Q: The target is a Brevundimonas head-tail adaptor protein: MMSFAGRVARMQDAVFQTLGEDADWAGFPDPVRVRYREFDAVEGFGGSQVLVADRVIMVRRSEIQSPVDGDLVVLVASGRRFRVTGDPKIDRKGRWVCVVAEE

The starting design is an 82-residue minibinder: MSEARRRLRRFLREMEELERELTEDFFEALERGEAADREATELFREFQRYFRRQVRLARRLLRRLGSGGFSEEEFAEEARRQ

A model of the two together, with the target as the first chain:
């Protein structure tokens, strides 16, 4: 019988393998499975507000133990290049949530 | 694109089974008094919501494949549009 935590990890693995995409992560020889998302955010410019997309790349802790500010991440299918900005946050579902900037 | 469809169908079957088992494990633990605290309940609900969102996305992708195939880039783009 699989433990509760083991079952959650298996579900998360299935999510990343099926719904994620390959990325080349700085310092790693093989691609890892990531999920890339854009979120809309509101930002002020001279007293007015404009919509600005926030970008995150998520990766399982089992694949990347310690992502850091400045890591280069390249999405394999598109060739798009991103840099991790700030401190990545680990969530309770076992994935790193990394805010990124596209280069 | 039949491979992408087979992957999505396999994913849906696996997630359905795992979610059922996860839910049964959680409620059995509640019955025995082993998982009674508020934090454990909130975490279970968070997992349930998260995984159900992923299942909904996979179902949407499966519907879209029925109208035509996706390249890997198109699949990835569509999967991002949760």
């Amino acid at each position: 019988m699989m433990s509760f935590a083991g079952r959650v990890a298996r579900m998360q693995d299935a999510v990343f393998q099926t719904l994620g995409e390959d990325a080349d992560w700085a310092g790693f020889p093989d691609p890892v499975r990531v999920r890339y998302r854009e979120f809309d955010a509101v930002e002020g410019f001279g007293g007015s507000q404009v919509l600005v997309a926030d970008r995150v790349i998520m990766v399982r802790r089992s694949e990347i133990q310690s992502p850091v500010d400045g890591d280069l991440v390249v999405l394999v299918a598109s060739g798009r290049r991103f840099r991790v900005t700030g401190d990545p946050k680990i969530d309770r579902k076992g994935r790193w949530v990394c805010v990124v900037a596209e280069e | 694109m039949s491979e992408a469809r087979r992957r999505l169908r396999r994913f849906l079957r696996e997630m359905e089974e795992l979610e059922r088992e996860l839910t049964e494990d959680f409620f059995e633990a509640l019955e025995r008094g082993e998982a009674a605290d508020r934090e454990a309940t909130e975490l279970f609900r968070e997992f349930q919501r998260y995984f159900r969102r992923q299942v909904r996305l996979a179902r949407r992708l499966l519907r879209r494949l029925g109208s035509g195939g996706f390249s890997e880039e198109e699949f990835a783009e569509e999967a991002r549009r949760q």

What is the site like?

A: A target helix offers hydrophobic Phe4, Val8, Met11, Val15 and Leu19, bordered by basic Arg7, Arg10, Arg92 and Lys93. Binder helices 1 and 2 cover this strip, while helix 3 reaches target Glu21. Every structure and binding verdict here comes from computation, not experiment.

Q: Is mutating the binder with p.Met15Glu + p.Ala58Val + p.Gln82Tyr favourable or unfavourable?

A: Strongly unfavourable, by prediction. No reliable complex emerges. Binder Met15 originally rests against target Met11, so glutamate may be putting charge on a greasy surface.

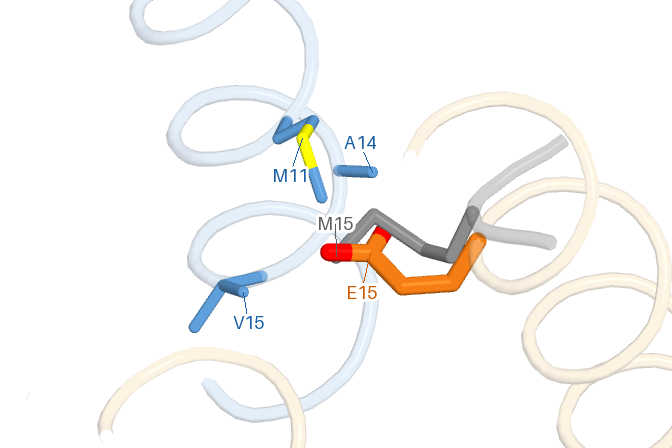
Binder p.Met15Glu is shown near target Met11, Ala14 and Val15, with the old side chain gray, the new orange and target residues blue. The close-ups each come from a single predicted structure, whose polar contacts are dashed; only those that persist from model to model count as bonds in the text.

Q: Should I prioritize p.Arg7Tyr + p.Glu19Gln + p.Gln82Asn?

A: No, predicted binding falls sharply. Binder Arg7's hydrogen bond to the target's Thr18 backbone disappears, and new contacts with target Met11 and Arg37 apparently cannot compensate.

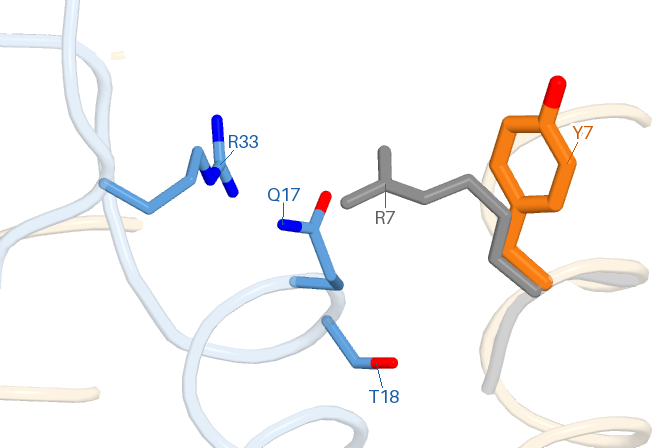
Binder p.Arg7Tyr is shown with target Gln17, Thr18 and Arg33.

Q: How would you describe the impact of p.Arg7Thr + p.Glu21Trp + p.Ala76Asp?

A: Very negative, as modelled, with no dependable placement. Tryptophan cannot keep binder Glu21's salt bridge to target Arg7, and aspartate might repel target Glu21.

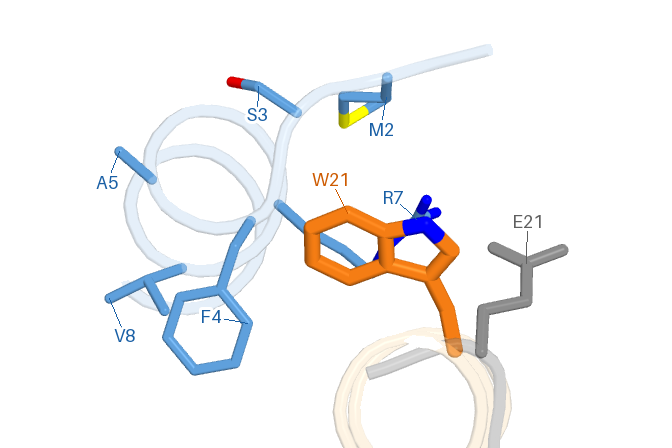
Binder p.Glu21Trp is laid onto the earlier design's pose beside target Phe4, Arg7 and Val8.

Q: Is p.Glu21Asp + p.Glu39Asp + p.Glu72Gln favourable or unfavourable?

A: Neither; the prediction is neutral. Binder Asp21, though shorter, still pairs with target Arg7, and the other two make no lasting contact.

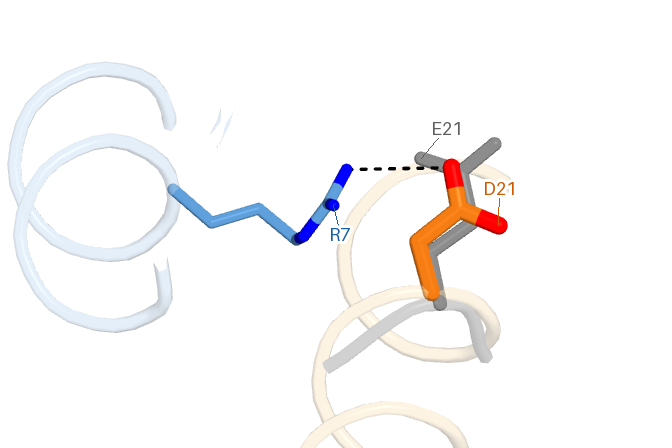
Binder p.Glu21Asp is shown with target Arg7.

Q: Does p.Leu18Met + p.Glu73Ala + p.Ala79Arg deserve priority?

A: Not particularly; expected binding is about unchanged. Methionine keeps leucine's packing against target Arg10 and Met11, though not Arg7. Helix 3 gains target Leu19 but releases Ser78 and Glu21.

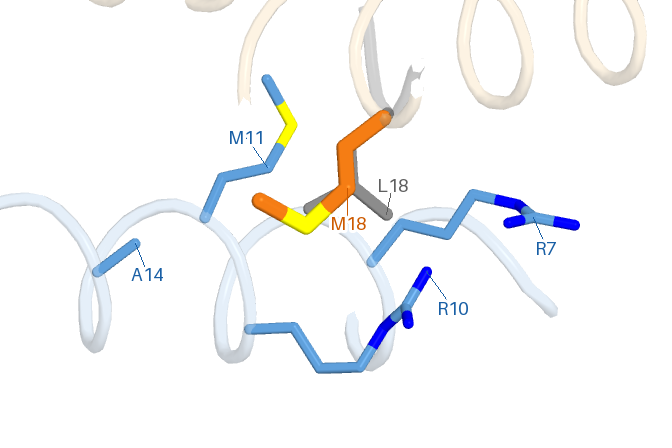
Binder p.Leu18Met is shown with target Arg7, Arg10 and Met11.

Q: What impact does p.Phe26Leu + p.Leu43Tyr + p.Glu73Arg have?

A: Negligible, by prediction. Binder Tyr43 reaches target Phe4, while position 26 loses its faint contact there, possibly an even trade.

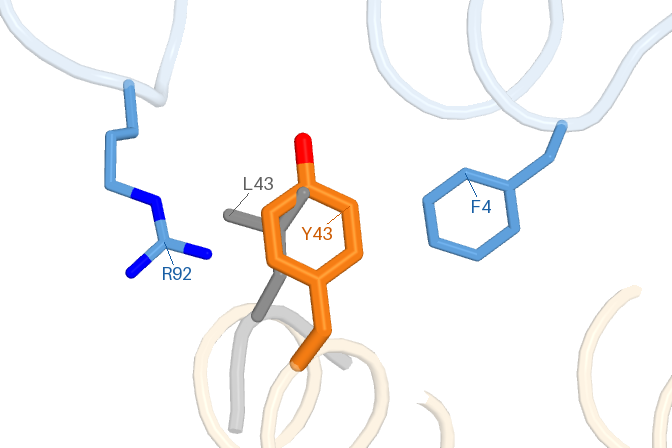
Binder p.Leu43Tyr is shown with target Phe4 and Arg92.

Q: Is p.Arg7Ile + p.Leu43Gln + p.Glu73Val favourable or unfavourable?

A: Unfavourable, as computed. Isoleucine's side chain cannot hydrogen-bond to target Thr18, glutamine only grazes target Arg92, and valine shifts position 73 from target Ser78 to Ala77.

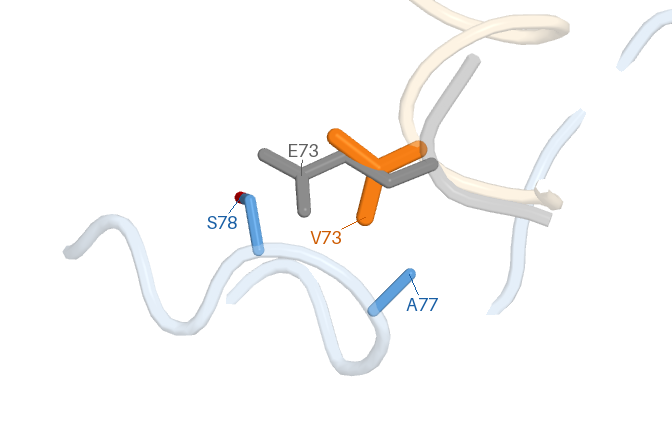
Binder p.Glu73Val is shown with target Ala77 and Ser78.

Q: Should I prioritize p.Phe11Leu + p.Leu22Thr + p.Ala79Met?

A: No, predicted binding drops steeply, and the placement is uncertain. In the baseline, binder Phe11 covers target Ala14, Val15, Thr18 and Leu19, while binder Leu22 covers target Phe4, Arg7 and Val8. Smaller replacements probably underfill both patches.

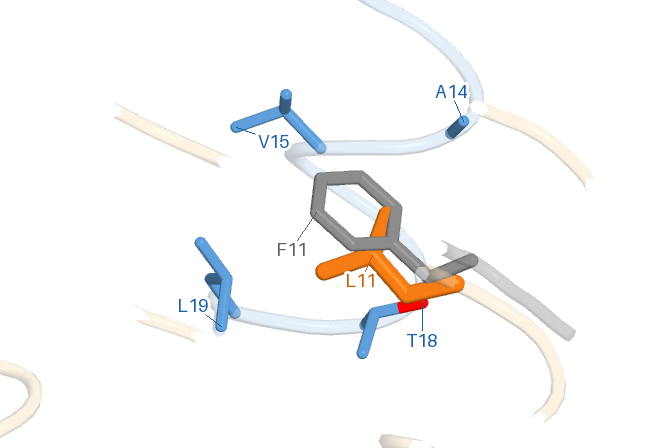
Binder p.Phe11Leu is shown with target Ala14, Val15, Thr18 and Leu19.

Q: How would you describe the effect of p.Glu21Trp + p.Phe44Leu + p.Phe51Met?

A: Strongly negative, in the model. The salt bridge from position 21 to target Arg7 goes, leucine scarcely reaches target Phe4, and methionine keeps target Met11 but loses Val8 and Val15.

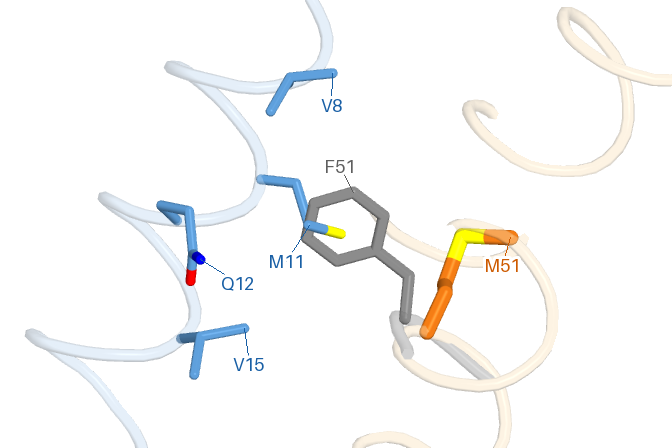
Binder p.Phe51Met is shown with target Val8, Met11 and Val15.

Q: Is p.Asp25Gly + p.Leu43Phe + p.Glu73Lys favourable or unfavourable?

A: Favourable, by prediction, and this candidate becomes the baseline. On binder helix 2, Phe43 adds target Phe4 and Val8 to leucine's contact with Arg92, and neighbouring binder Phe47 gains target Met11 and Gln12. Lysine still meets target Ser78. The broader packing plausibly outweighs losing binder Asp25's salt bridge to target Arg7, though no mutation is isolated.

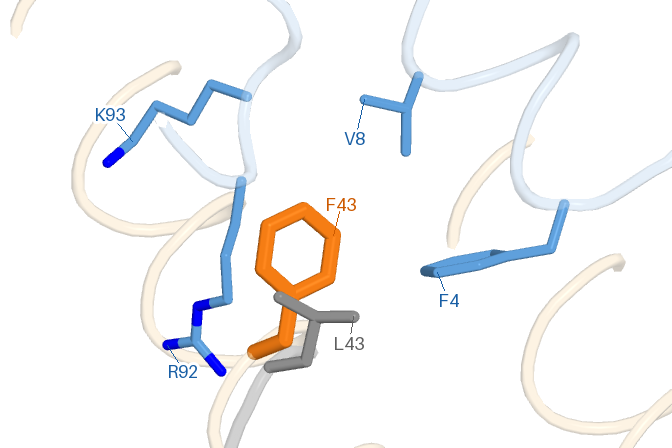
Binder p.Leu43Phe is shown with target Phe4, Val8 and Arg92.

Q: Would you prioritize p.Glu28Leu + p.Phe43Tyr + p.Ala79Ser?

A: No, expected binding falls. Binder Tyr43 keeps target Arg92 but loses Phe4 and Val8, suggesting that a hydroxyl suits this hydrophobic patch less well. The other two positions hardly engage the target.

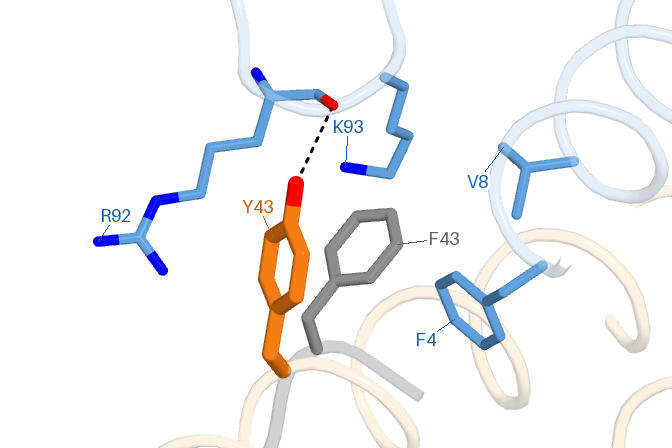
Binder p.Phe43Tyr is shown with target Phe4, Val8 and Arg92.

Q: What is the impact of p.Arg7Ala + p.Glu46Val + p.Phe47Pro?

A: Negative, as modelled. Alanine gives up a hydrogen bond to the target's Gln17 backbone, and valine forfeits salt bridges to target Arg92 and Lys93. Proline covers less of the target and may distort helix 2.

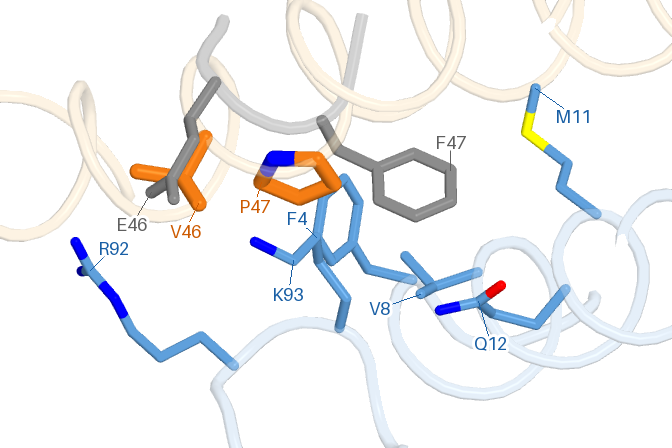
Binder p.Phe47Pro + p.Glu46Val is shown with target Val8, Met11, Arg92 and Lys93.

Q: Is p.Phe11Tyr + p.Phe26Tyr + p.Phe47Tyr favourable or unfavourable?

A: Highly unfavourable, by prediction. Binder Tyr11 keeps its packing and Tyr47 hydrogen-bonds to the target's Arg92 backbone, but binder positions 26 and 43 both leave target Phe4. Burying extra hydroxyls may also be costly.

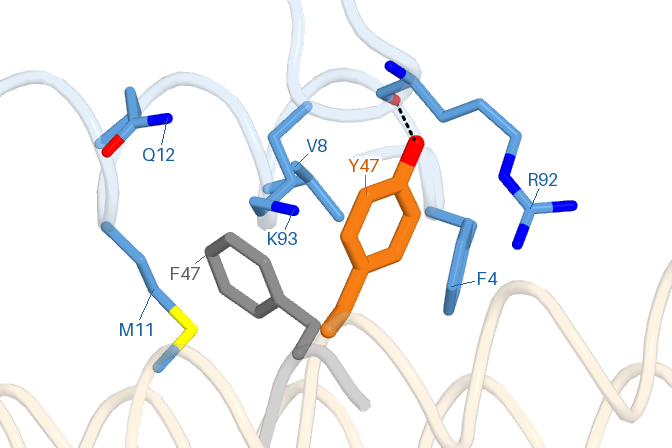
Binder p.Phe47Tyr is shown with target Phe4, Val8, Arg92 and Lys93.

Q: Should p.Leu18Ile + p.Glu42Asp + p.Glu72Ala get priority?

A: No, computed binding falls. Isoleucine adds target Arg7 and Arg10 to the Met11 contact, so local contacts don't explain it. Reduced packing by binder Phe43 and Phe47 might.

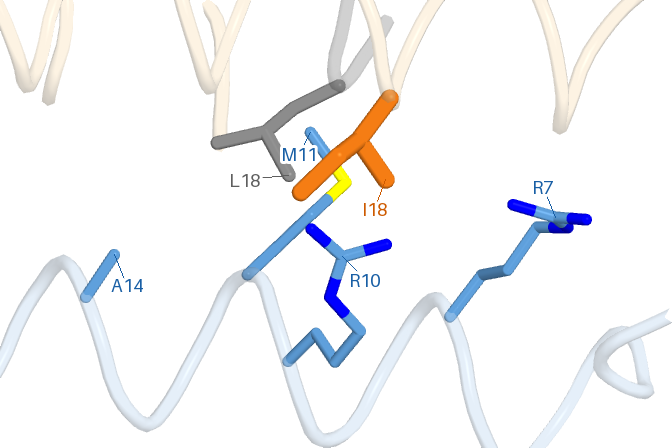
Binder p.Leu18Ile is shown with target Arg7, Arg10 and Met11.

Q: How would you describe the impact of p.Glu19Phe + p.Phe47Leu + p.Phe51Tyr?

A: Negligible, the model suggests. Leucine retains target Val8 and Lys93. Tyrosine only brushes target Met11, but binder Phe19 now lies against it, perhaps compensating.

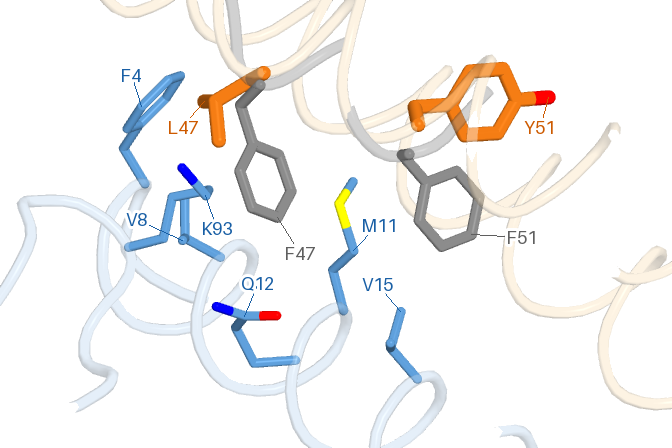
Binder p.Phe47Leu + p.Phe51Tyr is shown with target Val8, Met11, Val15 and Lys93.

Q: Is p.Phe11Pro + p.Phe51Met + p.Gln82Tyr favourable or unfavourable?

A: Very unfavourable, as predicted. Proline trades the ring's contacts with target Ala14, Val15 and Thr18 for Gln17 alone, and may kink helix 1. Methionine also lets go of target Val15.

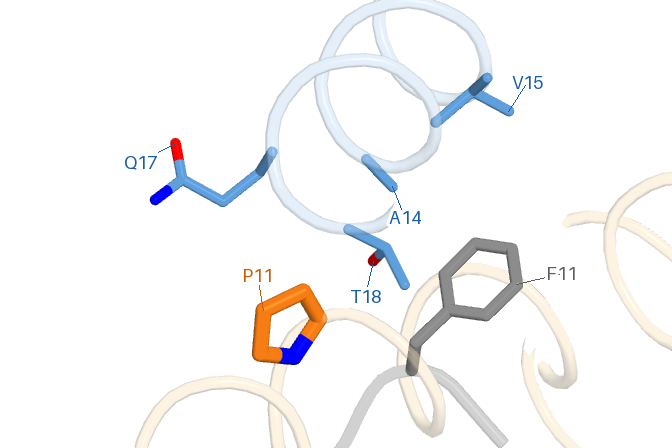
Binder p.Phe11Pro is shown with target Ala14, Val15, Gln17 and Thr18.

Q: Should I prioritize p.Glu39Asp + p.Ala76Gln + p.Ala79Ile?

A: Yes, predicted binding rises, and these mutations are kept. Unlike alanine, binder Gln76 hydrogen-bonds to the target backbone at Leu19 and Gly20, while the larger Ile79 settles against target Leu19. Binder Asp39 forms a salt bridge with target Arg92. That mutation also appears in an earlier neutral candidate, so its value may depend on context.

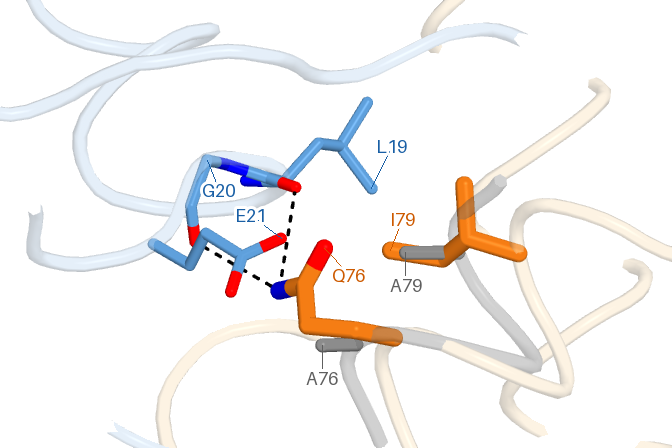
Binder p.Ala76Gln + p.Ala79Ile is shown with target Leu19, Gly20 and Glu21.

Q: Which design comes out best overall?

A: The one carrying p.Asp25Gly + p.Glu39Asp + p.Leu43Phe + p.Glu73Lys + p.Ala76Gln + p.Ala79Ile. It has a confidently modelled interface and better predicted binding than the start: MSEARRRLRRFLREMEELERELTEGFFEALERGEAADRDATEFFREFQRYFRRQVRLARRLLRRLGSGGFSEKEFQEEIRRQ

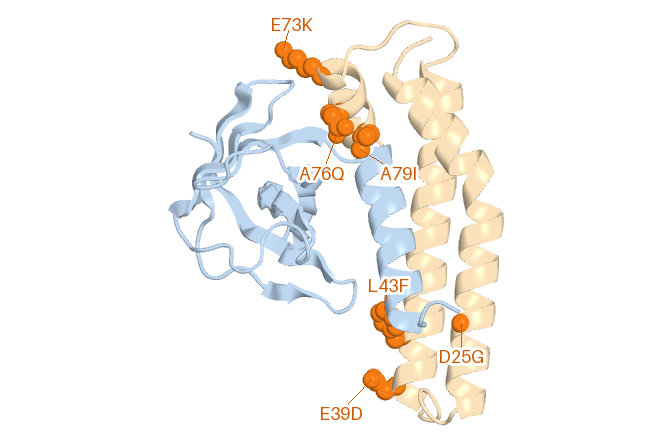
The final complex shows the target in pale blue and the binder in pale orange, with mutated side chains as orange spheres.

Q: What does this target want from a binder?

A: The predictions favour hydrophobic cover along the target helix: binder Phe11 over target Ala14 and Val15, binder Leu18 and Phe51 on target Met11, and binder Leu22, Phe43, Phe44 and Phe47 around target Phe4 and Val8. Leucine at 47 with tyrosine at 51 is tolerated alongside binder Phe19.

At the rim, they favour acids at binder positions 21, 39 and 46 facing the target's basic residues, binder Arg7 and Gln76 hydrogen-bonding to target backbone, and binder Ile79 against target Leu19.

Because the mutations come in groups, each preference is an inference. The predictions argue against replacing binder Arg7 or Phe11, placing charge at 15 or tryptophan at 21, adding hydroxyls to the rings around target Phe4, and putting proline in the contacting helices.